The target is a STAS domain-containing protein from Acidithiobacillaceae.

Target sequence: MPAEATWERDSGGGLLLCGDWRLRPLDQVLRRGAGSLLRQRWEYLSFTKVTALDSATLAFVLDWQSAQRALGSPAELRDPPQTLLDLAKLYGLTQLWQENIHA

Starting antibody Fv, numbered sequentially along each chain: VH: QVQLVQSGAEVKKPGSSVKVSCKASGGKSKRYYLSWVRQAPGQGLEWMGGIYGKNGIANYAQKFQGRVTITADESTSTAYMELSSLRSEDTAVYYCARGNGGVPPDDAQVWGKGTTVTVSS VL: QSVLTQPPSVSAAPGQKVTISCSGSSSNIEDGLASWYQQLPGTAPKLLIYDNDKRPSGIPDRFSGSKSGTSATLGITGLQTGDEADYYCGTDDGNHPIGWVFGGGTKLTVL

Computed backbone of the complex, before any changes:
């Protein structure tokens, strides 16, 4: 089964990630216009169709959220897999999801 | 399904301002980004700026920063572009265009028919 | 001149194929999503291709888009006299959070 990252425009104005978003497939999608995914304003980022992820996926999500906040978006994540949440906790980044606030 | 209806042609003197309107009709969109694009006679398309109708945030091409103001009135589904300190080189057709929620264009993008602005003494 | 470079004109006979190139940079064509527009004489532009290679509803599959590196390409097969128009590429520009740039346009003549 080939590893491939794709994306779709969701009807609610969200960015829907599809497939394998680990380092190699992610690098390939970045070379085909990922700058637009950051520069466009999106209502949310959805993970319902993600099949695999790693720390490169987390880096993309953080870049995406930073860009969206600069555009006035709430930078909402929908259905983040537990593995993504665990990676964020491992790297001390849970404050980006407010519900894990620690002073 | 949605159509963009623009205000009529205008003839202006140098140094004055023009305000062009763009009203959405034939449907309702809950979010949009509306762009203004102009085309001088015999020349290509030039993006001037745009506005996100949901929150009223406008962005401007550097060339027009300081001379253009883009606004939206959500209650009338109408966007406006005002260009000040007009010169003869501002003579052009001014188009509005919009898509669903984002920039750049998507499957739902529509264009108005254009508003001719002529600047002459 | 334009940030995105297109040939000023191209021509071909009915039934033939043409391509129109759009040369940009790493910050726009390569990093962004390319679009193509058709402008028939005296009319507003019409979207032909978005997201590099997707067609809006109602655009026939003889129109195609592709991107390689810093260059985007519009392909038109089965040329018809009604395809005679100006064609523009466009993309967002990574030098601005929201910013759009167009190519200078290509006049297609169908002889």
């Amino acid at each position: 089964m080939p590893a491939e990252a794709t994306w779709e425009r969701d009807s609610g104005g969200g960015l829907l990630l599809c497939g394998d978003w680990r380092l190699r497939p992610l690098d390939q999608v970045l070379r085909r216009g990922a700058g637009s995914l950051l520069r466009q304003r999106w209502e949310y980022l959805s993970f319902t169709k993600v099949t695999a992820l790693d720390s490169a996926t987390l880096a993309f999500v953080l870049d995406w959220q930073s860009a969206q906040r600069a555009l006035g978006s709430p930078a909402e994540l929908r259905d983040p897999p537990q593995t993504l949440l665990d990676l964020a906790k491992l790297y001390g980044l849970t404050q980006l999801w407010q519900e894990n606030i620690h002073a | 399904q949605v159509q963009l209806v623009q205000s009529g042609a205008e003839v202006k003197k140098p140094g004055s301002s023009v305000k062009v309107s763009c009203k959405a009709s034939g449907g309702k969109s809950k979010r949009y980004y509306l762009s203004w694009v102009r085309q001088a006679p015999g020349q290509g398309l030039e993006w001037m700026g745009g506005i996100y109708g949901k929150n009223g945030i406008a962005n401007y091409a550097q060339k027009f920063q300081g001379r253009v103001t883009i606004t939206a009135d959500e209650s009338t589904s109408t966007a406006y572009m005002e260009l000040s300190s007009l010169r003869s080189e501002d003579t052009a057709v001014y188009y509005c265009a919009r898509g669903n929620g984002g920039v750049p264009p998507d499957d739902a993008q529509v264009w108005g028919k254009g508003t001719t602005v002529t600047v002459s003494s | 001149q334009s940030v995105l470079t297109q040939p000023p004109s191209v021509s071909a006979a009915p039934g033939q194929k043409v391509t129109i190139s759009c040369s940009g940079s790493s910050s726009n064509i390569e990093d962004g999503l390319a679009s193509w527009y058709q402008q028939l004489p005296g009319t507003a532009p019409k979207l032909l291709i978005y997201d590099n290679d997707k067609r809006p509803s109602g655009i026939p599959d003889r129109f195609s888009g592709s991107k390689s590196g810093t260059s985007a390409t519009l392909g038109i097969t089965g040329l018809q006299t009604g395809d005679e128009a100006d064609y523009y590429c466009g993309t967002d520009d990574g030098n601005h959070p929201i910013g759009w740039v167009f190519g200078g346009g290509t006049k297609l003549t169908v002889l």

All structures and binding outcomes here are computed predictions, not measurements.

The first mutant combines light D31→K and L33→H in CDR-L1, and predicted affinity falls steeply. Light D31 starts in a salt bridge with target R39, while L33 lies against target W7, G33 and S36. The mutant has no reliable pose, but lysine may repel the arginine and histidine may fit the leucine's niche poorly.

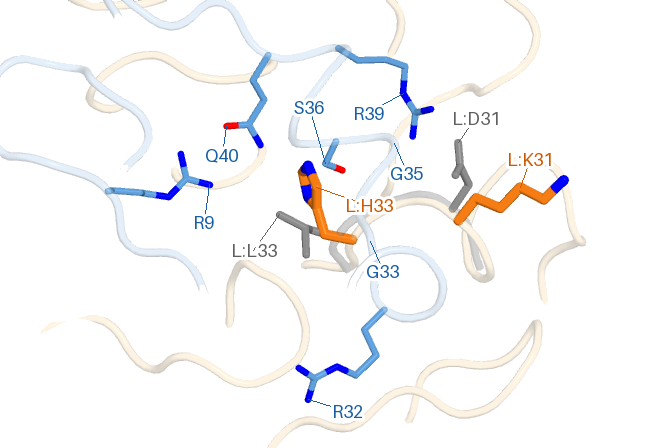
Light D31→K and L33→H overlaid on the earlier pose near target W7's neighbour R9, S36 and R39, with old side chains gray, new ones orange and target residues blue. Throughout, dashed lines are the polar contacts of just the one model drawn; the description keeps to bonds found in a majority of the models.

With light D51→F in CDR-L2 and D93→S in CDR-L3, the design comes out far behind in the prediction, without a convincing pose. Light D51 rests on target W7 and pairs with target R9, whereas D93 has no stable contact. Losing the R9 salt bridge is the likelier cost.

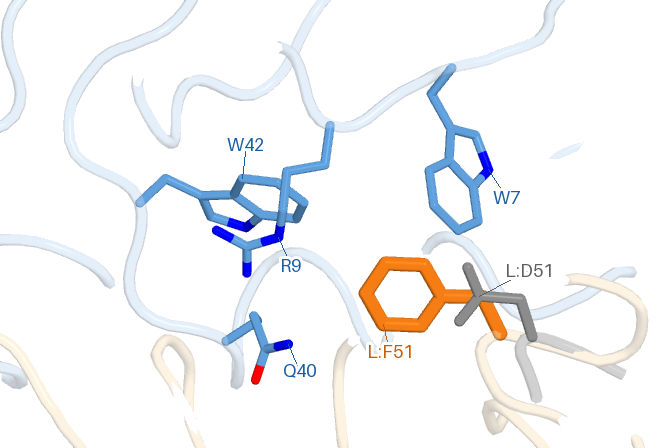
Light D51→F beside target W7 and R9.

Light D31→N and G94→F, in CDR-L1 and CDR-L3, raise predicted affinity. The asparagine gives up the R39 salt bridge and S36 backbone hydrogen bond, only skimming the target. The phenylalanine, however, covers target G35 and R39, where glycine offered almost nothing. Light D93 and heavy Y52 gain hydrogen bonds to the R39 backbone, and the salt bridge to target E43 passes from heavy K54 to heavy R31. Either mutation could be responsible, and both enter the working design.

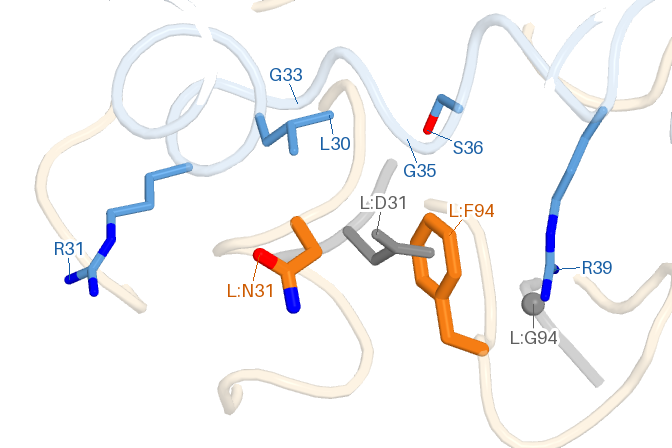
Light D31→N and G94→F around target G35, S36 and R39.

Pairing heavy D106→G in CDR-H3 with light G32→S in CDR-L1 lowers predicted affinity. The serine stays as peripheral as the glycine it replaces, but heavy 106 no longer reaches target R9. Heavy Y52 and light I98 also lose contacts with target R39, so the cost may be spread out.

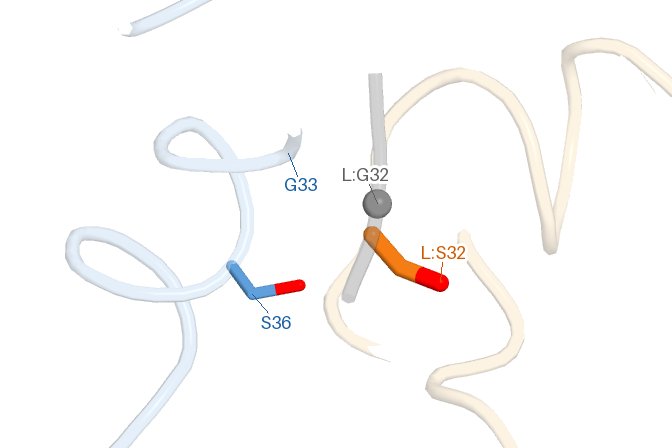
Light G32→S near target G33 and S36.

A mutant carrying heavy D106→Y and light E30→L (CDR-L1) comes out behind in the prediction. The tyrosine lies against target Q40 instead of R9, and the leucine, like the glutamate, only brushes target residues 30–33. Heavy Y52 and light I98 again lose R39 contacts. Removing two acids probably suits this arginine-rich surface poorly.

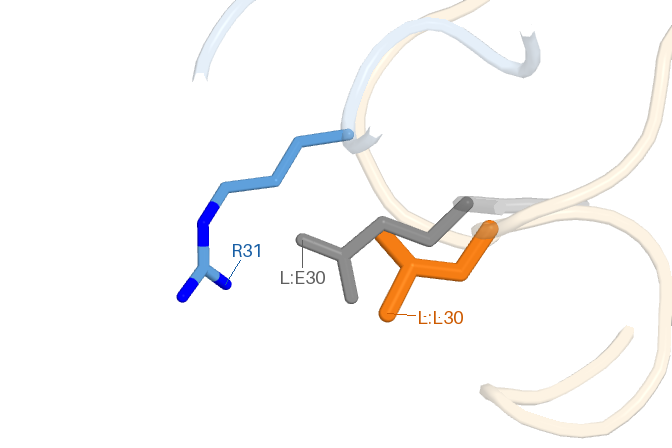
Light E30→L near target R31.

For heavy D106→E with light D92→R in CDR-L3, predicted affinity drops sharply and no dependable pose emerges. The heavy mutation keeps its charge near target R9. Light D92, though, hydrogen-bonds to target S36 and forms a salt bridge with R39, making its charge reversal the stronger suspect.

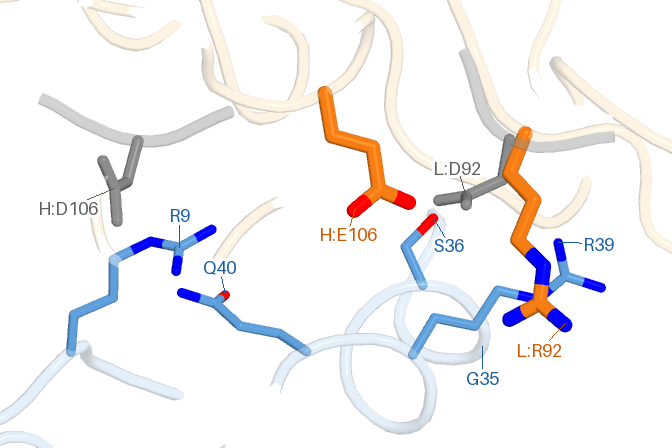
Light D92→R and heavy D106→E overlaid on the earlier pose, with target R9, S36 and R39.

Heavy N55→M in CDR-H2 and light Y50→D in the framework put the design far behind in the prediction. Heavy N55 only grazes target L71 and G72, and light Y50 scarcely meets target R9. Such marginal contacts do not explain why the pose becomes uncertain.

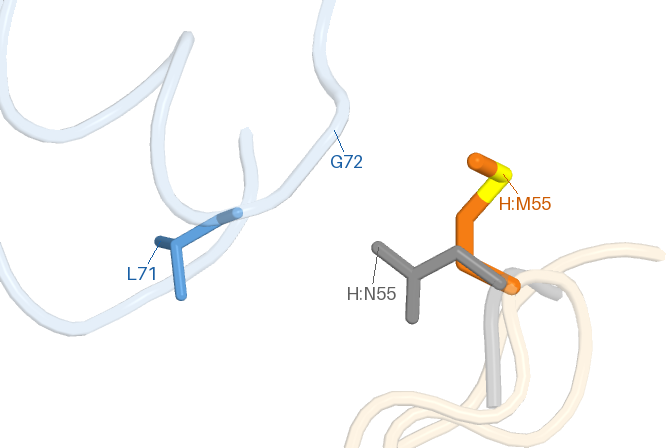
Heavy N55→M overlaid on the earlier pose, beside target L71 and G72.

When heavy D106→Y is joined by light L33→T, predicted affinity falls a long way and the placement is unreliable. The same tyrosine did less harm alongside light E30→L, which points toward the threonine. Shorter and more polar than leucine, it probably cannot fill the space by target W7, G33 and S36.

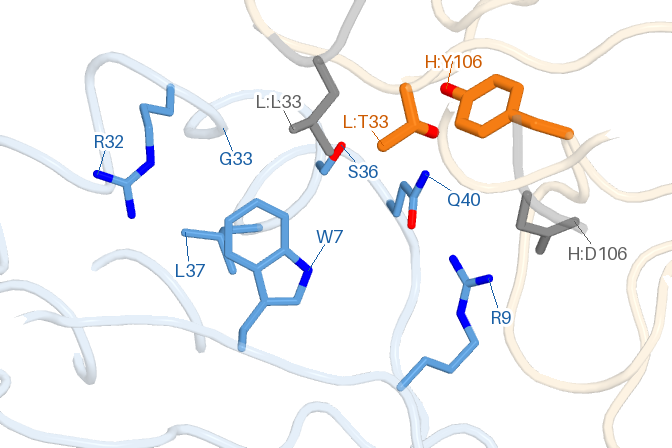
Light L33→T and heavy D106→Y with target W7, R9, S36 and Q40.

Heavy R31→N in CDR-H1, together with the reversion light N31→D, comes out far behind in the prediction. The heavy asparagine loses the salt bridge to target E43. The light aspartate makes a backbone hydrogen bond with target G35 but does not recover its original pairing with R39. Light D93 and P97 also release the R39 backbone and heavy D106 leaves target R9, suggesting a wider disturbance.

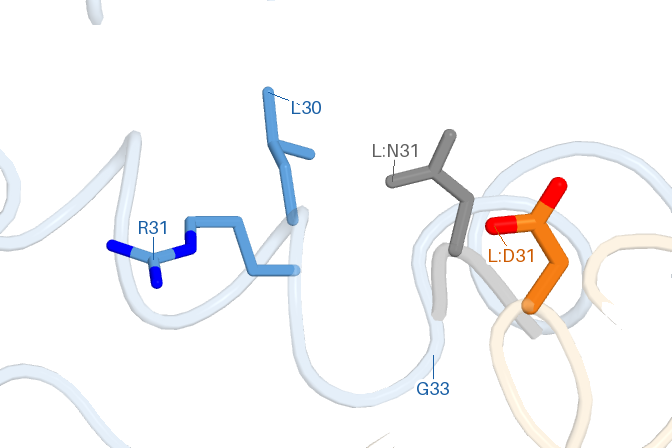
Light N31→D near target L30, R31 and G33.

The next mutant has light L33→S and H96→E (CDR-L3), and its predicted affinity is much lower, with no trustworthy pose. Serine removes most of the nonpolar surface facing target W7. Light H96 binds target R39 through its backbone, which glutamate could in principle also do, so the lost leucine seems more important.

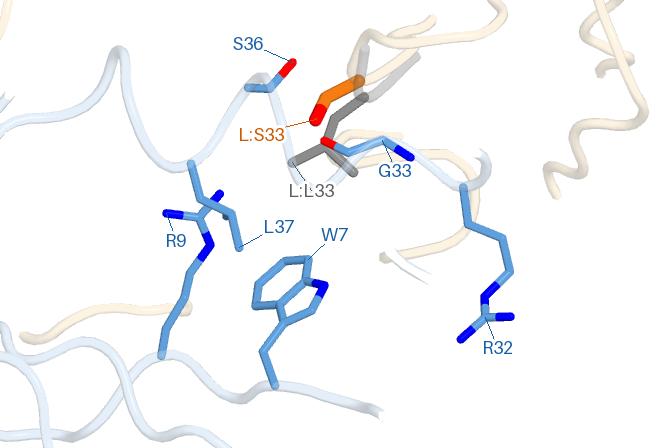
Light L33→S overlaid on the earlier pose, among target W7, G33 and S36.

Introducing heavy P104→R in CDR-H3 and light G32→R sends predicted affinity far down. The proline rests against target S36, and the glycine sits at the edge of target R32, G33 and S36. No clear pose results, perhaps because two bulky cations now face an already positive surface.

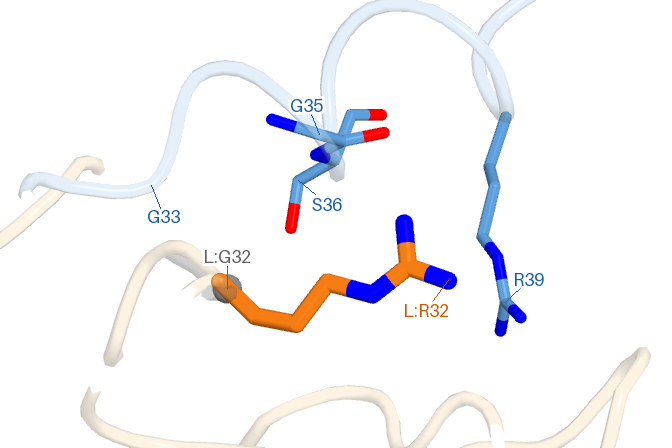
Light G32→R overlaid on the earlier pose, near target G33, S36 and R39.

Heavy P104→Q plus light N31→V also ends far behind in the prediction, lacking a settled pose. Glutamine replaces the rigid ring against target S36 and may loosen CDR-H3. Valine puts a branched, nonpolar group where asparagine skirts the target backbone around G33. Their effects cannot be separated.

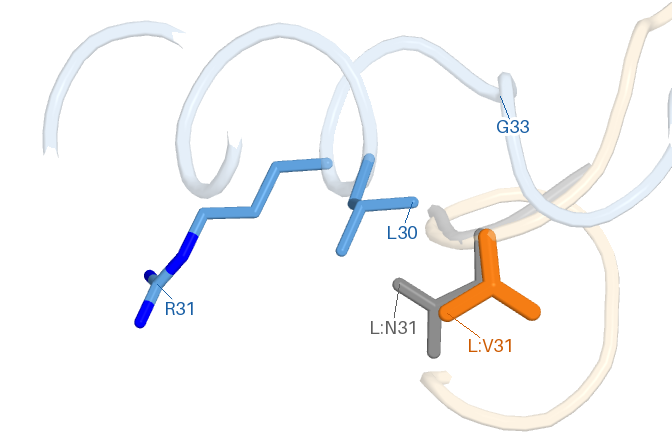
Light N31→V overlaid on the earlier pose, with target L30, R31 and G33.

With the adjacent mutations light G32→L and L33→Q, predicted affinity falls heavily and the complex is poorly defined. Leucine may crowd the target backbone near G33, while glutamine brings a polar amide to the contact with target W7.

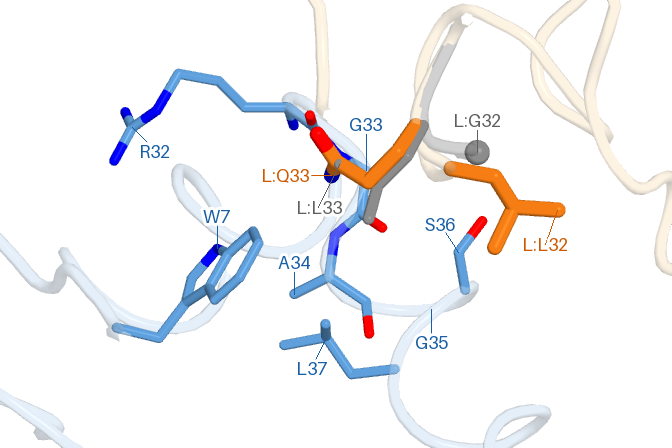
Light G32→L and L33→Q overlaid on the earlier pose, near target W7, G33 and S36.

Heavy N55→D and G101→N, in CDR-H2 and CDR-H3, bring the design out ahead in the prediction. Both positions go from glancing contacts to definite ones. The aspartate forms a salt bridge with target R41, and the asparagine lies against target Q40 and W42 while hydrogen-bonding to the R41 backbone through both main chain and side chain. Gripping R41 this way plausibly outweighs the loss of heavy R31's salt bridge to E43 and heavy Y52's contacts with R39 and L71. The working design takes both mutations.

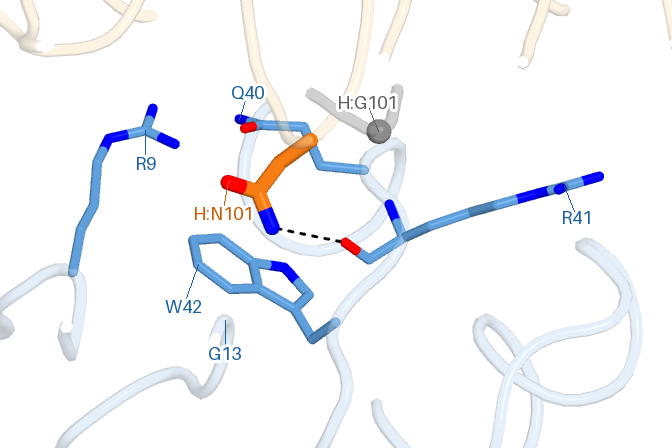
Heavy G101→N against target Q40, R41 and W42.

Combining light N31→D with light D92→E lowers predicted affinity greatly. The aspartate trades a backbone hydrogen bond with target G35 for a salt bridge with R39, and the glutamate keeps the hydrogen bond to S36. Yet heavy N101 loses its main-chain bond to target R41 and its contact with W42, and heavy D106 leaves R9. The local gain appears to come at the expense of CDR-H3.

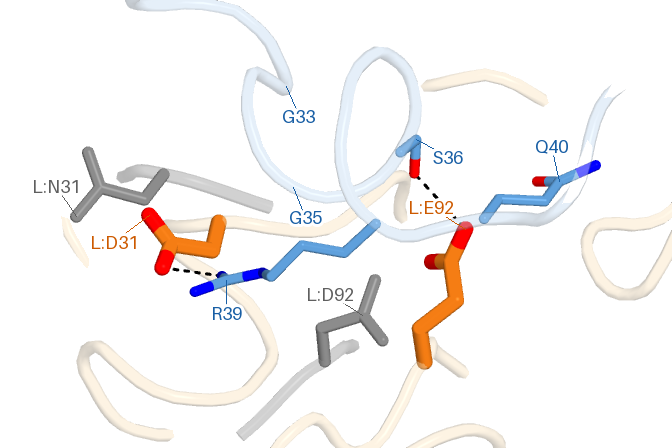
Light N31→D and D92→E beside target G35, S36 and R39.

For heavy I57→V in CDR-H2 and light F94→E, predicted affinity rises. Heavy 57 remains marginal to target R41, and the glutamate gives up the ring's packing on target G35 and R39, so direct contacts do not explain the gain. The light chain seems to resettle: D53 pairs with target R32, E30 bonds to the G33 backbone and N31 switches from G35 to R39, although light L33 and D93 lose backbone hydrogen bonds. Extra negative charge may also help. This mutant becomes the working design.

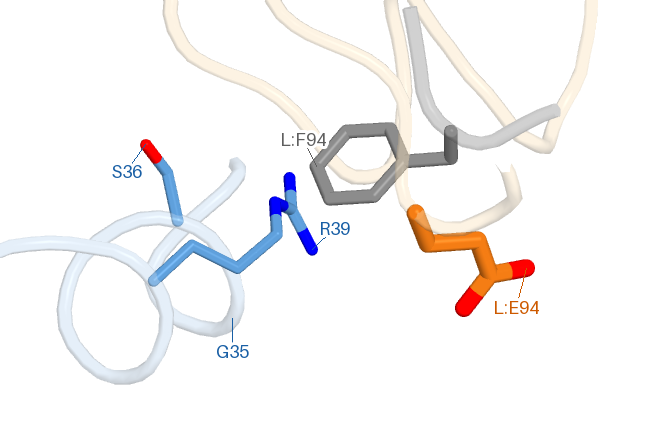
Light F94→E near target G35, S36 and R39.

Heavy Y52→K in CDR-H2 with light P97→T in CDR-L3 comes out far behind in the prediction. The lysine keeps the tyrosine's contact with target R41, adding a hydrogen bond to its backbone and a salt bridge to E43. The threonine loses a faint contact with target R39, though light E94 now pairs with that arginine. Heavy N101, however, loses its hydrogen bonds to R41, perhaps displaced by the lysine, and the new bonds apparently do not compensate.

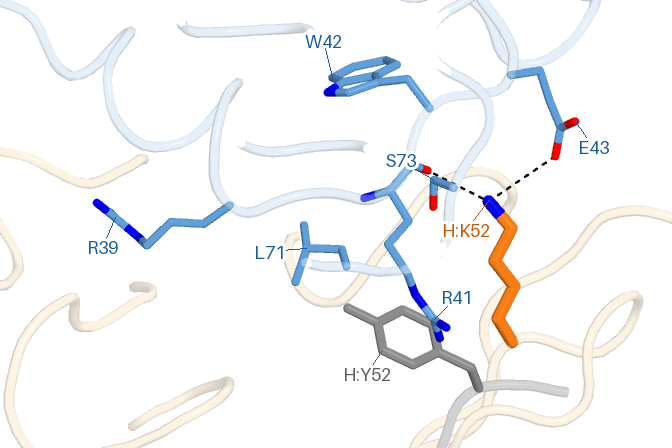
Heavy Y52→K among target R41, W42 and E43.

Heavy R31→Y and light G32→L produce a large fall in predicted affinity, leaving no credible pose. Tyrosine removes a positive side chain lying against target G13 and E43, and leucine again adds bulk near target G33. Either could be at fault.

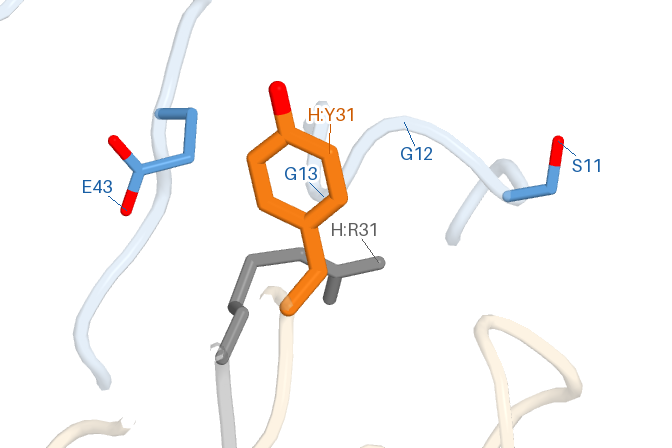
Heavy R31→Y near target G12, G13 and E43.

The best design carries heavy N55→D, I57→V and G101→N with light D31→N and G94→E (by way of phenylalanine). It comes out far ahead of the start in the prediction, with a confidently modelled interface.

Final sequence: VH: QVQLVQSGAEVKKPGSSVKVSCKASGGKSKRYYLSWVRQAPGQGLEWMGGIYGKDGVANYAQKFQGRVTITADESTSTAYMELSSLRSEDTAVYYCARGNNGVPPDDAQVWGKGTTVTVSS VL: QSVLTQPPSVSAAPGQKVTISCSGSSSNIENGLASWYQQLPGTAPKLLIYDNDKRPSGIPDRFSGSKSGTSATLGITGLQTGDEADYYCGTDDENHPIGWVFGGGTKLTVL

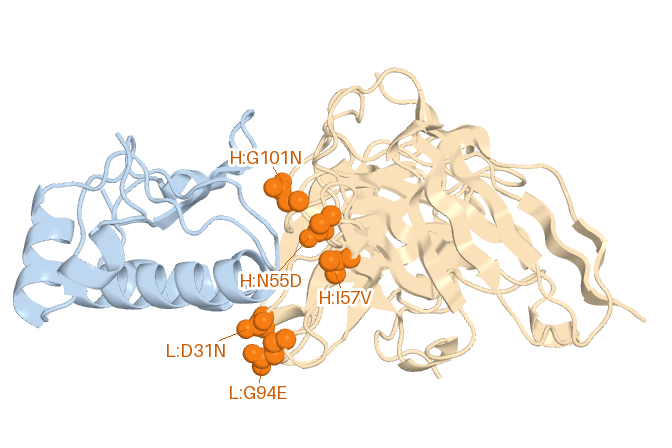
The final complex, with the target pale blue, the binder pale orange and side chains that differ from the start as orange spheres.

The predictions favor a binder that meets this target's arginines with acids: light D51 for R9, light D53 for R32, light D92 for R39 and S36, and heavy D55 for R41. Heavy D106 also lies against R9. Positive side chains suit the area around target E43, where heavy K54 forms a salt bridge and heavy R31 packs. The models also favor leucine at light 33 against target W7, tyrosine at heavy 52 against R41, and asparagines at heavy 101 and light 31, which bond to the R41 and R39 backbones. Glycine at light 32 and proline at heavy 104 look worth keeping.

Because mutations came in pairs, these assignments remain inferences. The predictions disfavor polar replacements for light L33, bulk at light 32, new positive charge in CDR-L1 or at light 92, and extra salt bridges that come at the cost of heavy N101's hold on target R41.